Changing a nanobody's side chains against a bacterial hydrolase

The nanobody covers a patch of helices and loops on its target, a bacterial hydrolase. This surface mixes hydrophobic and charged side chains with glycines that leave the backbone accessible.

Target sequence: MNFNDKLILAIDFDGTIVDDAYPKIGRPKLFAFETLKRLQQDGHRLILWTYRSDVRLQEAVDFCQDNGLNFYAVNRSFPEEEFDSSKSRKIHADLFIDDRNIGGFIGWGEVYQILSNPNYNPLKLEKKKGFFYFFRR

Starting nanobody, numbered sequentially along its chain: EVQLVESGGGLVQTGGSLRLSCTASGSLYRIPYPGWYRQVPGTQYELVAGIIGGSTLLYEDSVKGRFTISRDNAKNTLYLQMNSLKPEDTGMYYCAGKELGSYEESWGQGTQVTVSS

Here is the predicted structure of the unmutated complex.
């Protein structure tokens, strides 16, 4: 990945930023806000892409704001976008981060490494067998 | 599922030190991005310190320079050394992480840290 490329990231809320407890707001997922704030500091644009609406949507937005995270846009491709029937219902984003992927959510630690660490190689095997394995090499 | 058990909390005076330990029931290798979180009742959980890959450590701003996170995979233990403790550090401290391939995060039951003024 080109480390300097700036992306538009669509981020789900329930089950992704927080544990899914809809209509309540669950516990923040591990490293969620730390990762998202780092990605925003790196120049990426964050879109909140959630099925929440009306009061429940505002609650999610306010919760994220209280944790220091403000989105570029909410449920739209850019802040000024107005919905009309000539436009795609799917927002325009480079990547979608959601817990409802076929492979599941990879976790915010992996997202952080993939998008923020130019030296990270997700295909490179790490030593997971501990002390014994070292002696056999 | 990996089980996490915290220990080392207690009552300490302002300026004191505590060392928290978190022991994993399985291999800590299965949790590549472990961290310490804290909560005062009625508030949100907040990250205190985390390990995000090899040498990348994250600290909440208010604990930088005072707290040190480390891990010992041979002992399946994650540590939090807390120095120069302040009353605002009072809270329930949790060890947490996500096991590779799991949908669920693993959280300990927590250990209370109380810093007297």
């Amino acid at each position: 990945m080109n480390f300097n490329d700036k992306l538009i990231l669509a981020i789900d809320f329930d089950g992704t930023i927080v544990d899914d407890a809809y209509p309540k707001i669950g516990r923040p997922k591990l490293f969620a806000f730390e990762t998202l704030k780092r990605l925003q500091q790196d120049g990426h644009r964050l879109i909140l892409w959630t099925y929440r609406s009306d009061v429940r949507l505002q609650e999610a937005v306010d919760f994220c704001q209280d944790n220091g995270l403000n989105f570029y846009a909410v449920n739209r491709s850019f802040p000024e976008e107005e919905f009309d029937s000539s436009k795609s219902r799917k927002i325009h984003a480079d990547l979608f981060i959601d817990d409802r992927n076929i492979g599941g959510f990879i976790g915010w630690g992996e997202v952080y490494q993939i998008l923020s660490n130019p030296n990270y190689n997700p295909l490179k095997l790490e030593k997971k067998k501990g002390f014994f394995y070292f002696f056999r090499r | 599922e990996v089980q996490l058990v915290e220990s080392g909390g207690g009552l300490v005076q302002t300026g004191g030190s505590l060392r928290l330990s978190c022991t994993a029931s399985g291999s800590l290798y299965r949790i590549p991005y472990p961290g310490w979180y804290r909560q005062v009742p009625g508030t949100q959980y907040e990250l205190v310190a985390g390990i995000i890959g090899g040498s990348t450590l994250l600290y909440e701003d208010s604990v930088k320079g005072r707290f040190t996170i480390s891990r010992d995979n041979a002992k399946n233990t994650l540590y939090l050394q807390m120095n120069s403790l302040k009353p605002e550090d009072t809270g329930m401290y949790y060890c947490a992480g996500k096991e590779l391939g799991s949908y669920e995060e693993s959280w300990g039951q927590g250990t209370q840290v109380t810093v007297s003024s």

Each candidate is made from the template, the best design so far, and compared with it. All structures here are computational predictions, and every outcome is calculated from the modelled interface rather than measured.

The first candidate makes the change Leu100→Arg in the binder's CDR3 loop and is predicted to boost binding. Leucine has no lasting contact with the target, whereas arginine forms a salt bridge with target Glu110. The charge pair probably outweighs the loss of binder Tyr29's contact with target Lys128. Arg100 enters the template.

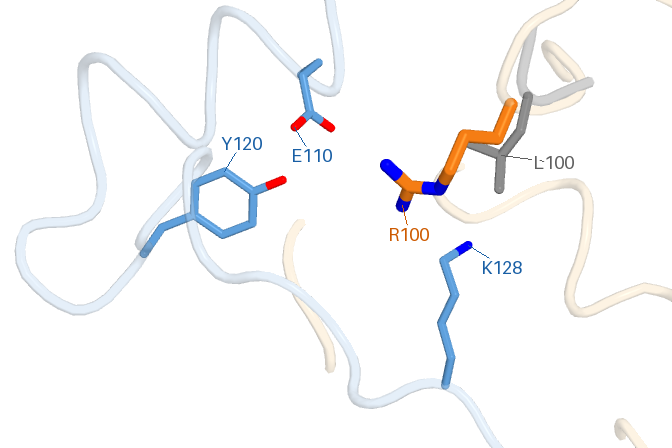
Leu100→Arg near target Glu110, Tyr120 and Lys128, with the old side chain gray, the new one orange and target residues blue. The close-ups each come from a single predicted structure, whose polar contacts are dashed; the text counts only contacts that most of the models share.

Tyr33→Asn in CDR1, combined with Ser55→Asp and Leu57→Ile in CDR2, is predicted to boost binding. The smaller asparagine keeps tyrosine's packing against target Phe31 and Gly109 but gives up Gln113 and the hydrogen bond to Glu110. Binder positions 55 and 57 make no stable contact before or after, although Thr56 between them now meets target Tyr112. No single change can take the credit, and all three are carried forward.

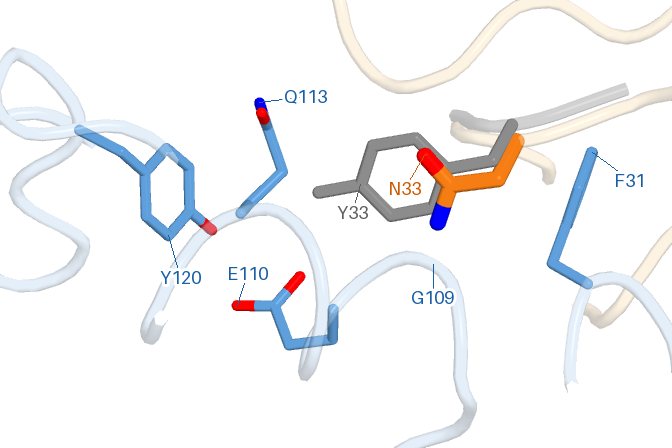
Tyr33→Asn beside target Phe31, Gly109, Glu110 and Gln113.

Lys98→Ile in CDR3 is predicted to diminish binding sharply. Lysine rests on target Gly107 and donates a hydrogen bond to the backbone of Phe105. Isoleucine packs against target Leu30 and Gly107 but has no side-chain donor. The binder shifts, losing contacts with target Pro28, Phe63 and Gln113, which suggests that lysine helps position it. The template keeps Lys98.

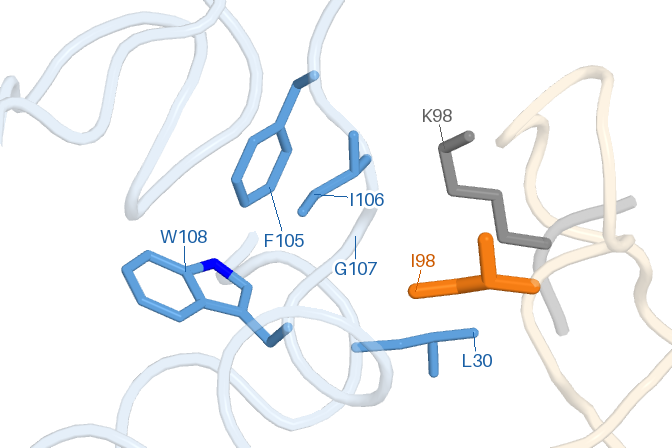
Lys98→Ile with target Leu30, Phe105 and Gly107.

With Glu105→Asp in CDR3, predicted binding stays about the same. The shorter acid retains the packing and backbone hydrogen bond at target Leu30 and remains near the like charge of target Asp19. Packing against target Lys29 is lost, but binder Glu104 forms a salt bridge there, perhaps compensating, while also approaching Asp19. The template is unchanged.

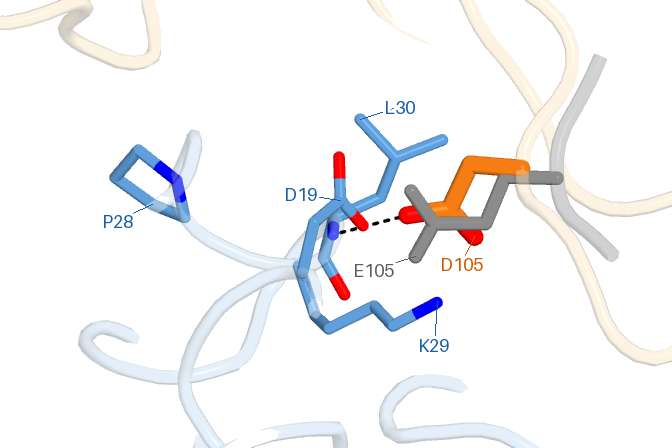
Glu105→Asp with target Asp19, Lys29 and Leu30.

A candidate combining Arg30→Thr in CDR1 with Ile51→Val and Thr56→Ser in CDR2 is predicted to diminish binding greatly. In the template, Arg30 has no regular partner, Ile51 grazes target Phe31, and Thr56 lies against target Tyr112. The candidate cannot be placed reliably on the target, so its contacts are unknown and no one change can be blamed. None is kept.

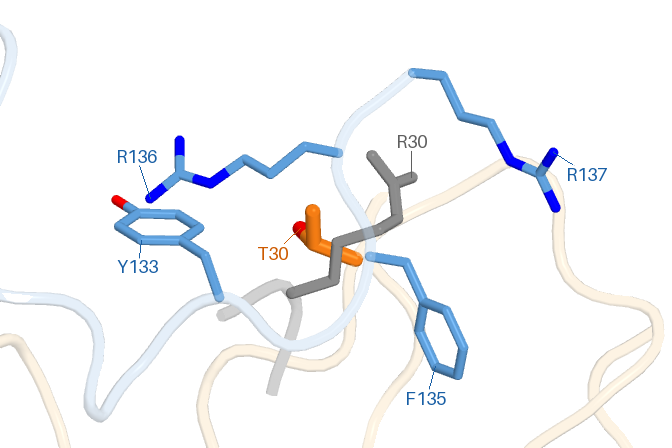
Arg30→Thr with target Tyr133, Phe135, Arg136 and Arg137.

Gly53→Leu in CDR2 is predicted to diminish binding. Glycine only brushes target Gln113, while leucine makes a backbone hydrogen bond to it and reaches target Tyr120. However, the binder moves: its Thr56 trades target Tyr112 for a hydrogen bond to Gln113, and contacts with target Pro28 and Gly107 disappear. Accommodating the bulk may cost more than the new contacts return, and glycine stays.

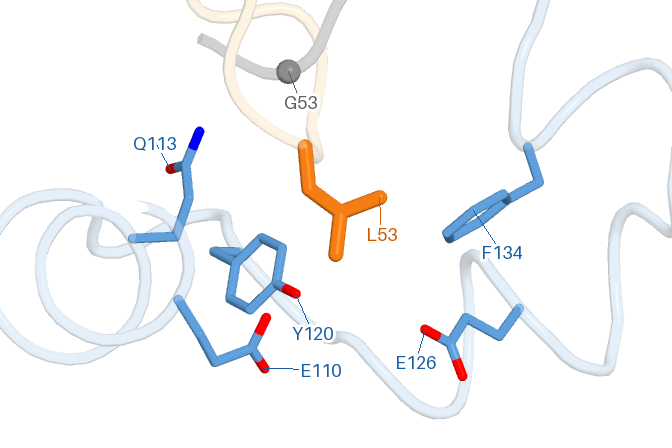
Gly53→Leu with target Glu110, Gln113 and Tyr120.

For Ile52→Val in CDR2, the prediction is greatly diminished binding. Both side chains touch target Phe31, Gly109, Tyr112 and Gln113, though binder Thr56 loses Tyr112. These similar contacts hardly explain so large a drop. Valine, one carbon smaller, may fill this largely hydrophobic site less snugly. Isoleucine is retained.

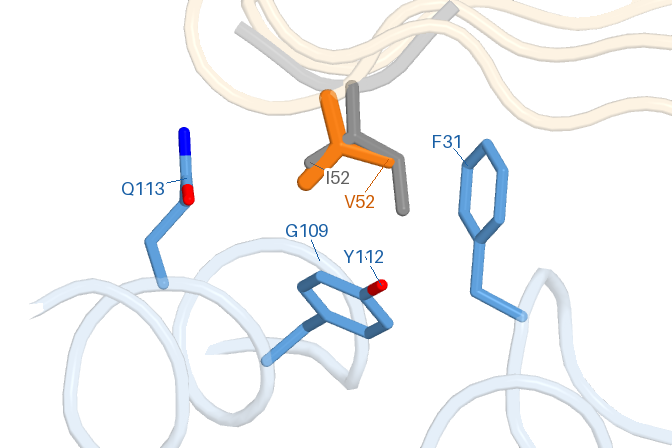
Ile52→Val among target Phe31, Gly109, Tyr112 and Gln113.

Leu58→Tyr, also in CDR2, is predicted to diminish binding steeply. Leucine lies against target Phe31, whereas tyrosine meets Glu34 instead, and binder Tyr45 loses target Pro28. The larger, more polar ring may fit poorly at this edge of the hydrophobic patch. The template keeps leucine.

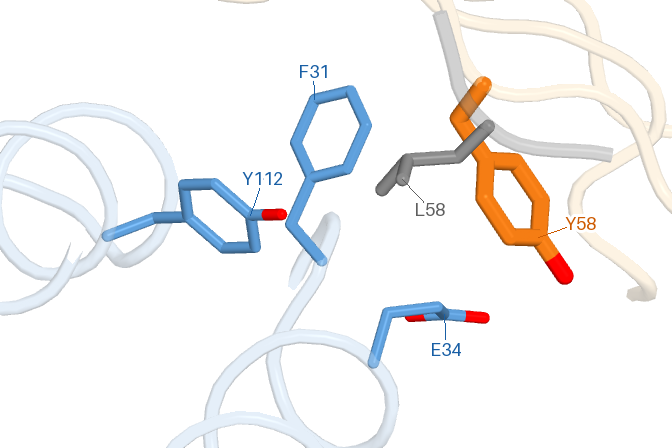
Leu58→Tyr with target Phe31, Glu34 and Tyr112.

The change Glu105→His in CDR3 is predicted to diminish binding severely. Glutamate packs against target Lys29 and Leu30 and accepts a hydrogen bond from the latter's backbone. Histidine removes the negative charge near target Asp19, yet yields no dependable model of the complex. Since aspartate is tolerated, a carboxylate facing that backbone seems worth the nearby repulsion. Glu105 remains.

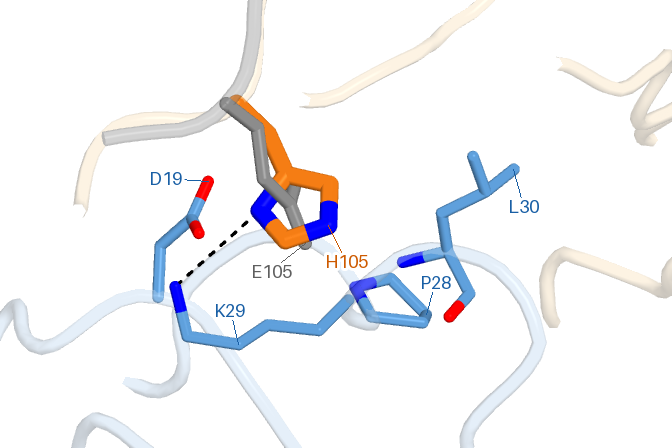
Glu105→His with target Asp19, Lys29 and Leu30.

Tyr103→Arg in CDR3 leaves predicted binding essentially unchanged. Tyrosine lies over target Gly103 and Gly104, while arginine finds no consistent partner. The ring's contact therefore appears to contribute little, and the template stays as it is.

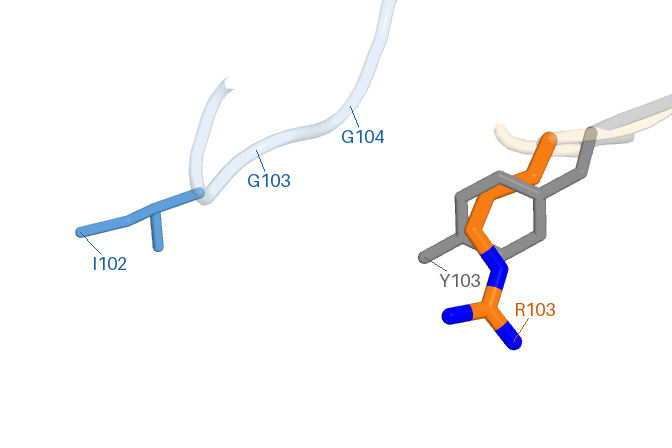
Tyr103→Arg with target Ile102, Gly103 and Gly104.

Ile51→Phe in CDR2 is predicted to diminish binding greatly. Isoleucine hardly reaches target Phe31, and the candidate has no trustworthy placement, so contacts offer no explanation. This position usually points into a nanobody's core, where a bulky ring could disturb the support for CDR2. The change is dropped.

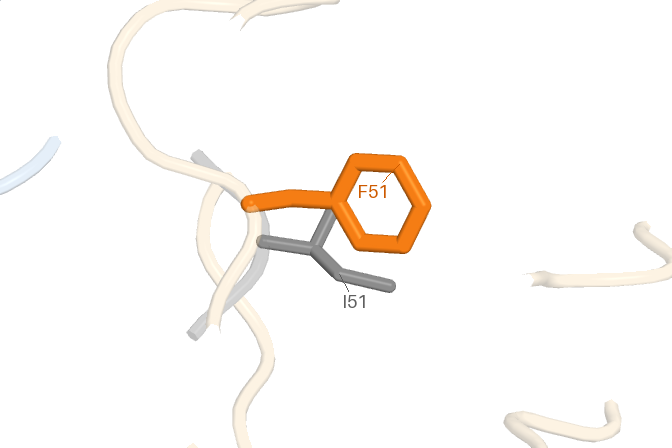
Ile51→Phe, with no target residue close enough to be drawn.

With Asn33→Glu in CDR1, binding is predicted to diminish. Glutamate keeps asparagine's contact with target Gly109 but loses Phe31. Binder Gln44 loses its hydrogen bond to target Asn67 and binder Thr56 leaves target Tyr112, although binder Glu105 gains a salt bridge to target Lys29. An acid may be unwelcome so near target Glu110. Asn33 stays.

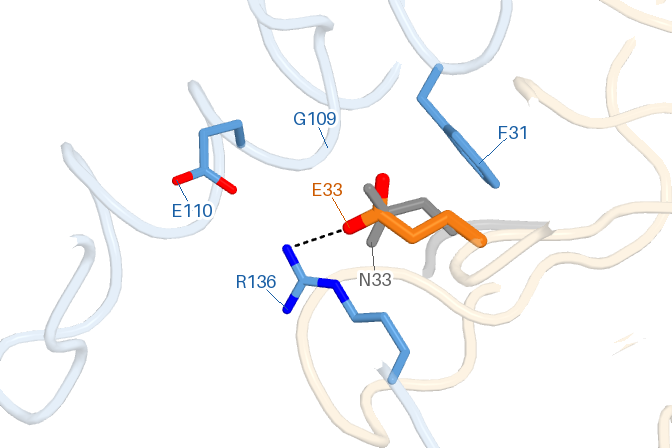
Asn33→Glu with target Phe31, Gly109 and Glu110.

Lys98→Phe in CDR3 is predicted to diminish binding by a wide margin. The ring packs against target Ile106 and Gly107 but cannot replace lysine's hydrogen bond to the Phe105 backbone. The binder shifts and loses contacts with target Pro28, Gly104 and Tyr112. As with isoleucine, hydrophobic bulk seems a poor substitute for a flexible chain with a charged tip. Lysine is kept.

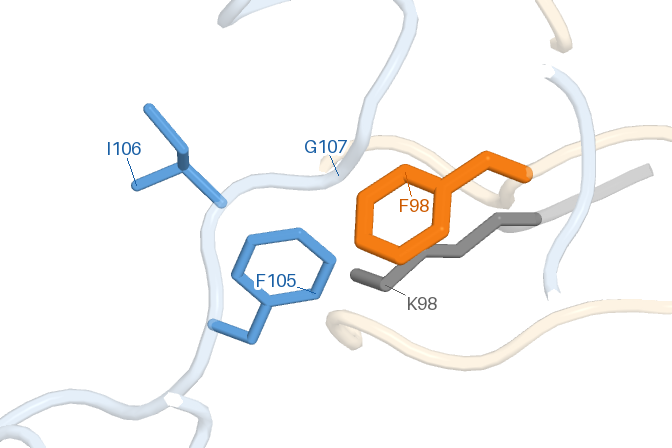
Lys98→Phe with target Phe105, Ile106 and Gly107.

For Gly50→Gln in CDR2, predicted binding is sharply diminished. Glycine makes only glancing contact with target Phe31, and the glutamine candidate settles into no convincing arrangement. There may simply be no room for a long side chain beside that ring. The template retains glycine.

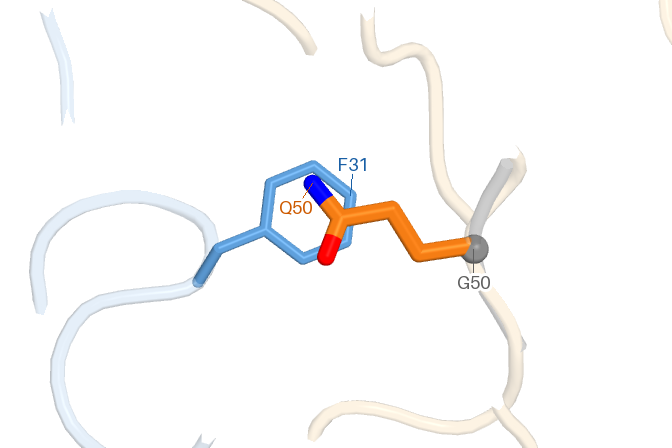
Gly50→Gln beside target Phe31, with the candidate overlaid on the template's pose.

Pro34→Ile in CDR1 is predicted to boost binding greatly. Both residues merely skim target Phe31, and binder Thr56, Leu58 and Ala96 lose their respective contacts with target Tyr112, Phe31 and Leu30. The contacts do not explain the gain. Isoleucine restores a backbone NH and suits a beta strand, so it may steady the binder's own structure. This candidate becomes the template.

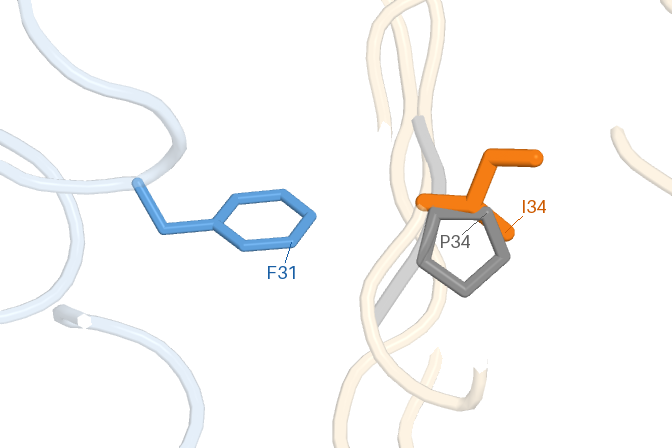
Pro34→Ile beside target Phe31.

Together, Asn33→His in CDR1 and Gly101→Asn and Tyr103→Gln in CDR3 are predicted to leave binding about level. Histidine keeps the packing against target Phe31 and Gly109 and adds a hydrogen bond to Glu110. Binder position 101 still lacks a steady partner. Where tyrosine only grazes target Gly103, glutamine lies against Gly104 and hydrogen-bonds to the Phe105 backbone. Binder Lys98 and Arg100 also gain hydrogen bonds, to target Ile106 and Gln113 respectively. The new bonds may only repay the cost of taking polar groups out of water, and these changes are not adopted.

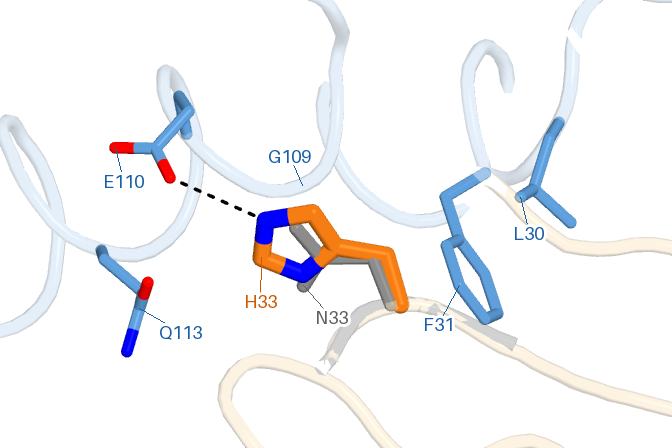
Asn33→His with target Phe31, Gly109, Glu110 and Gln113.

The best design overall carries Tyr33→Asn, Pro34→Ile, Ser55→Asp, Leu57→Ile and Leu100→Arg. Its interface is modelled with confidence, and it is predicted to bind far better than the starting nanobody.

Final sequence: EVQLVESGGGLVQTGGSLRLSCTASGSLYRIPNIGWYRQVPGTQYELVAGIIGGDTILYEDSVKGRFTISRDNAKNTLYLQMNSLKPEDTGMYYCAGKERGSYEESWGQGTQVTVSS

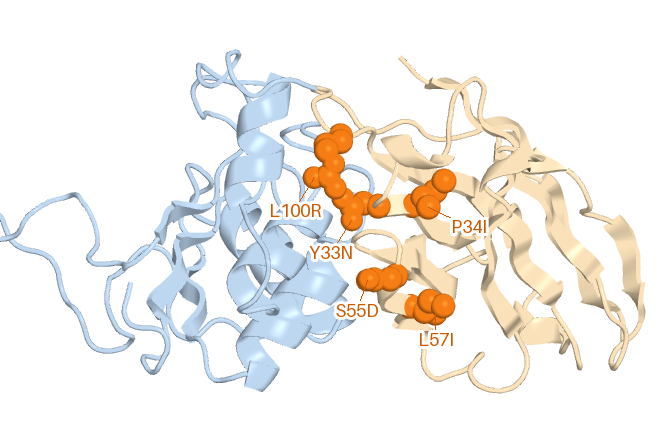
The whole final complex, with the target pale blue, the binder pale orange and the side chains that differ from the start as orange spheres.

Against this target, the predictions favor a binder that fits closely around target Leu30 and Phe31. Binder framework residues Tyr37 and Leu47 cover that patch, flanked by Gln44, Tyr45 and Trp107, though no candidate tests them. In CDR2, the favored choices are isoleucine at 51 and 52, leucine at 58 and glycine at 50 and 53. In CDR3, they are Lys98 against the target's glycine-rich loop, an acid at 105 facing the target Leu30 backbone, and arginine at 100, although its salt bridge is not among the final model's contacts. In CDR1, they are isoleucine at 34 and a neutral polar residue at 33, while binder position 103 tolerates some variety.

The predictions argue against hydrophobic replacements at binder position 98, histidine at 105, glutamate at 33, trimming Ile52, and the bulkier residues tried at 50, 51, 53 and 58.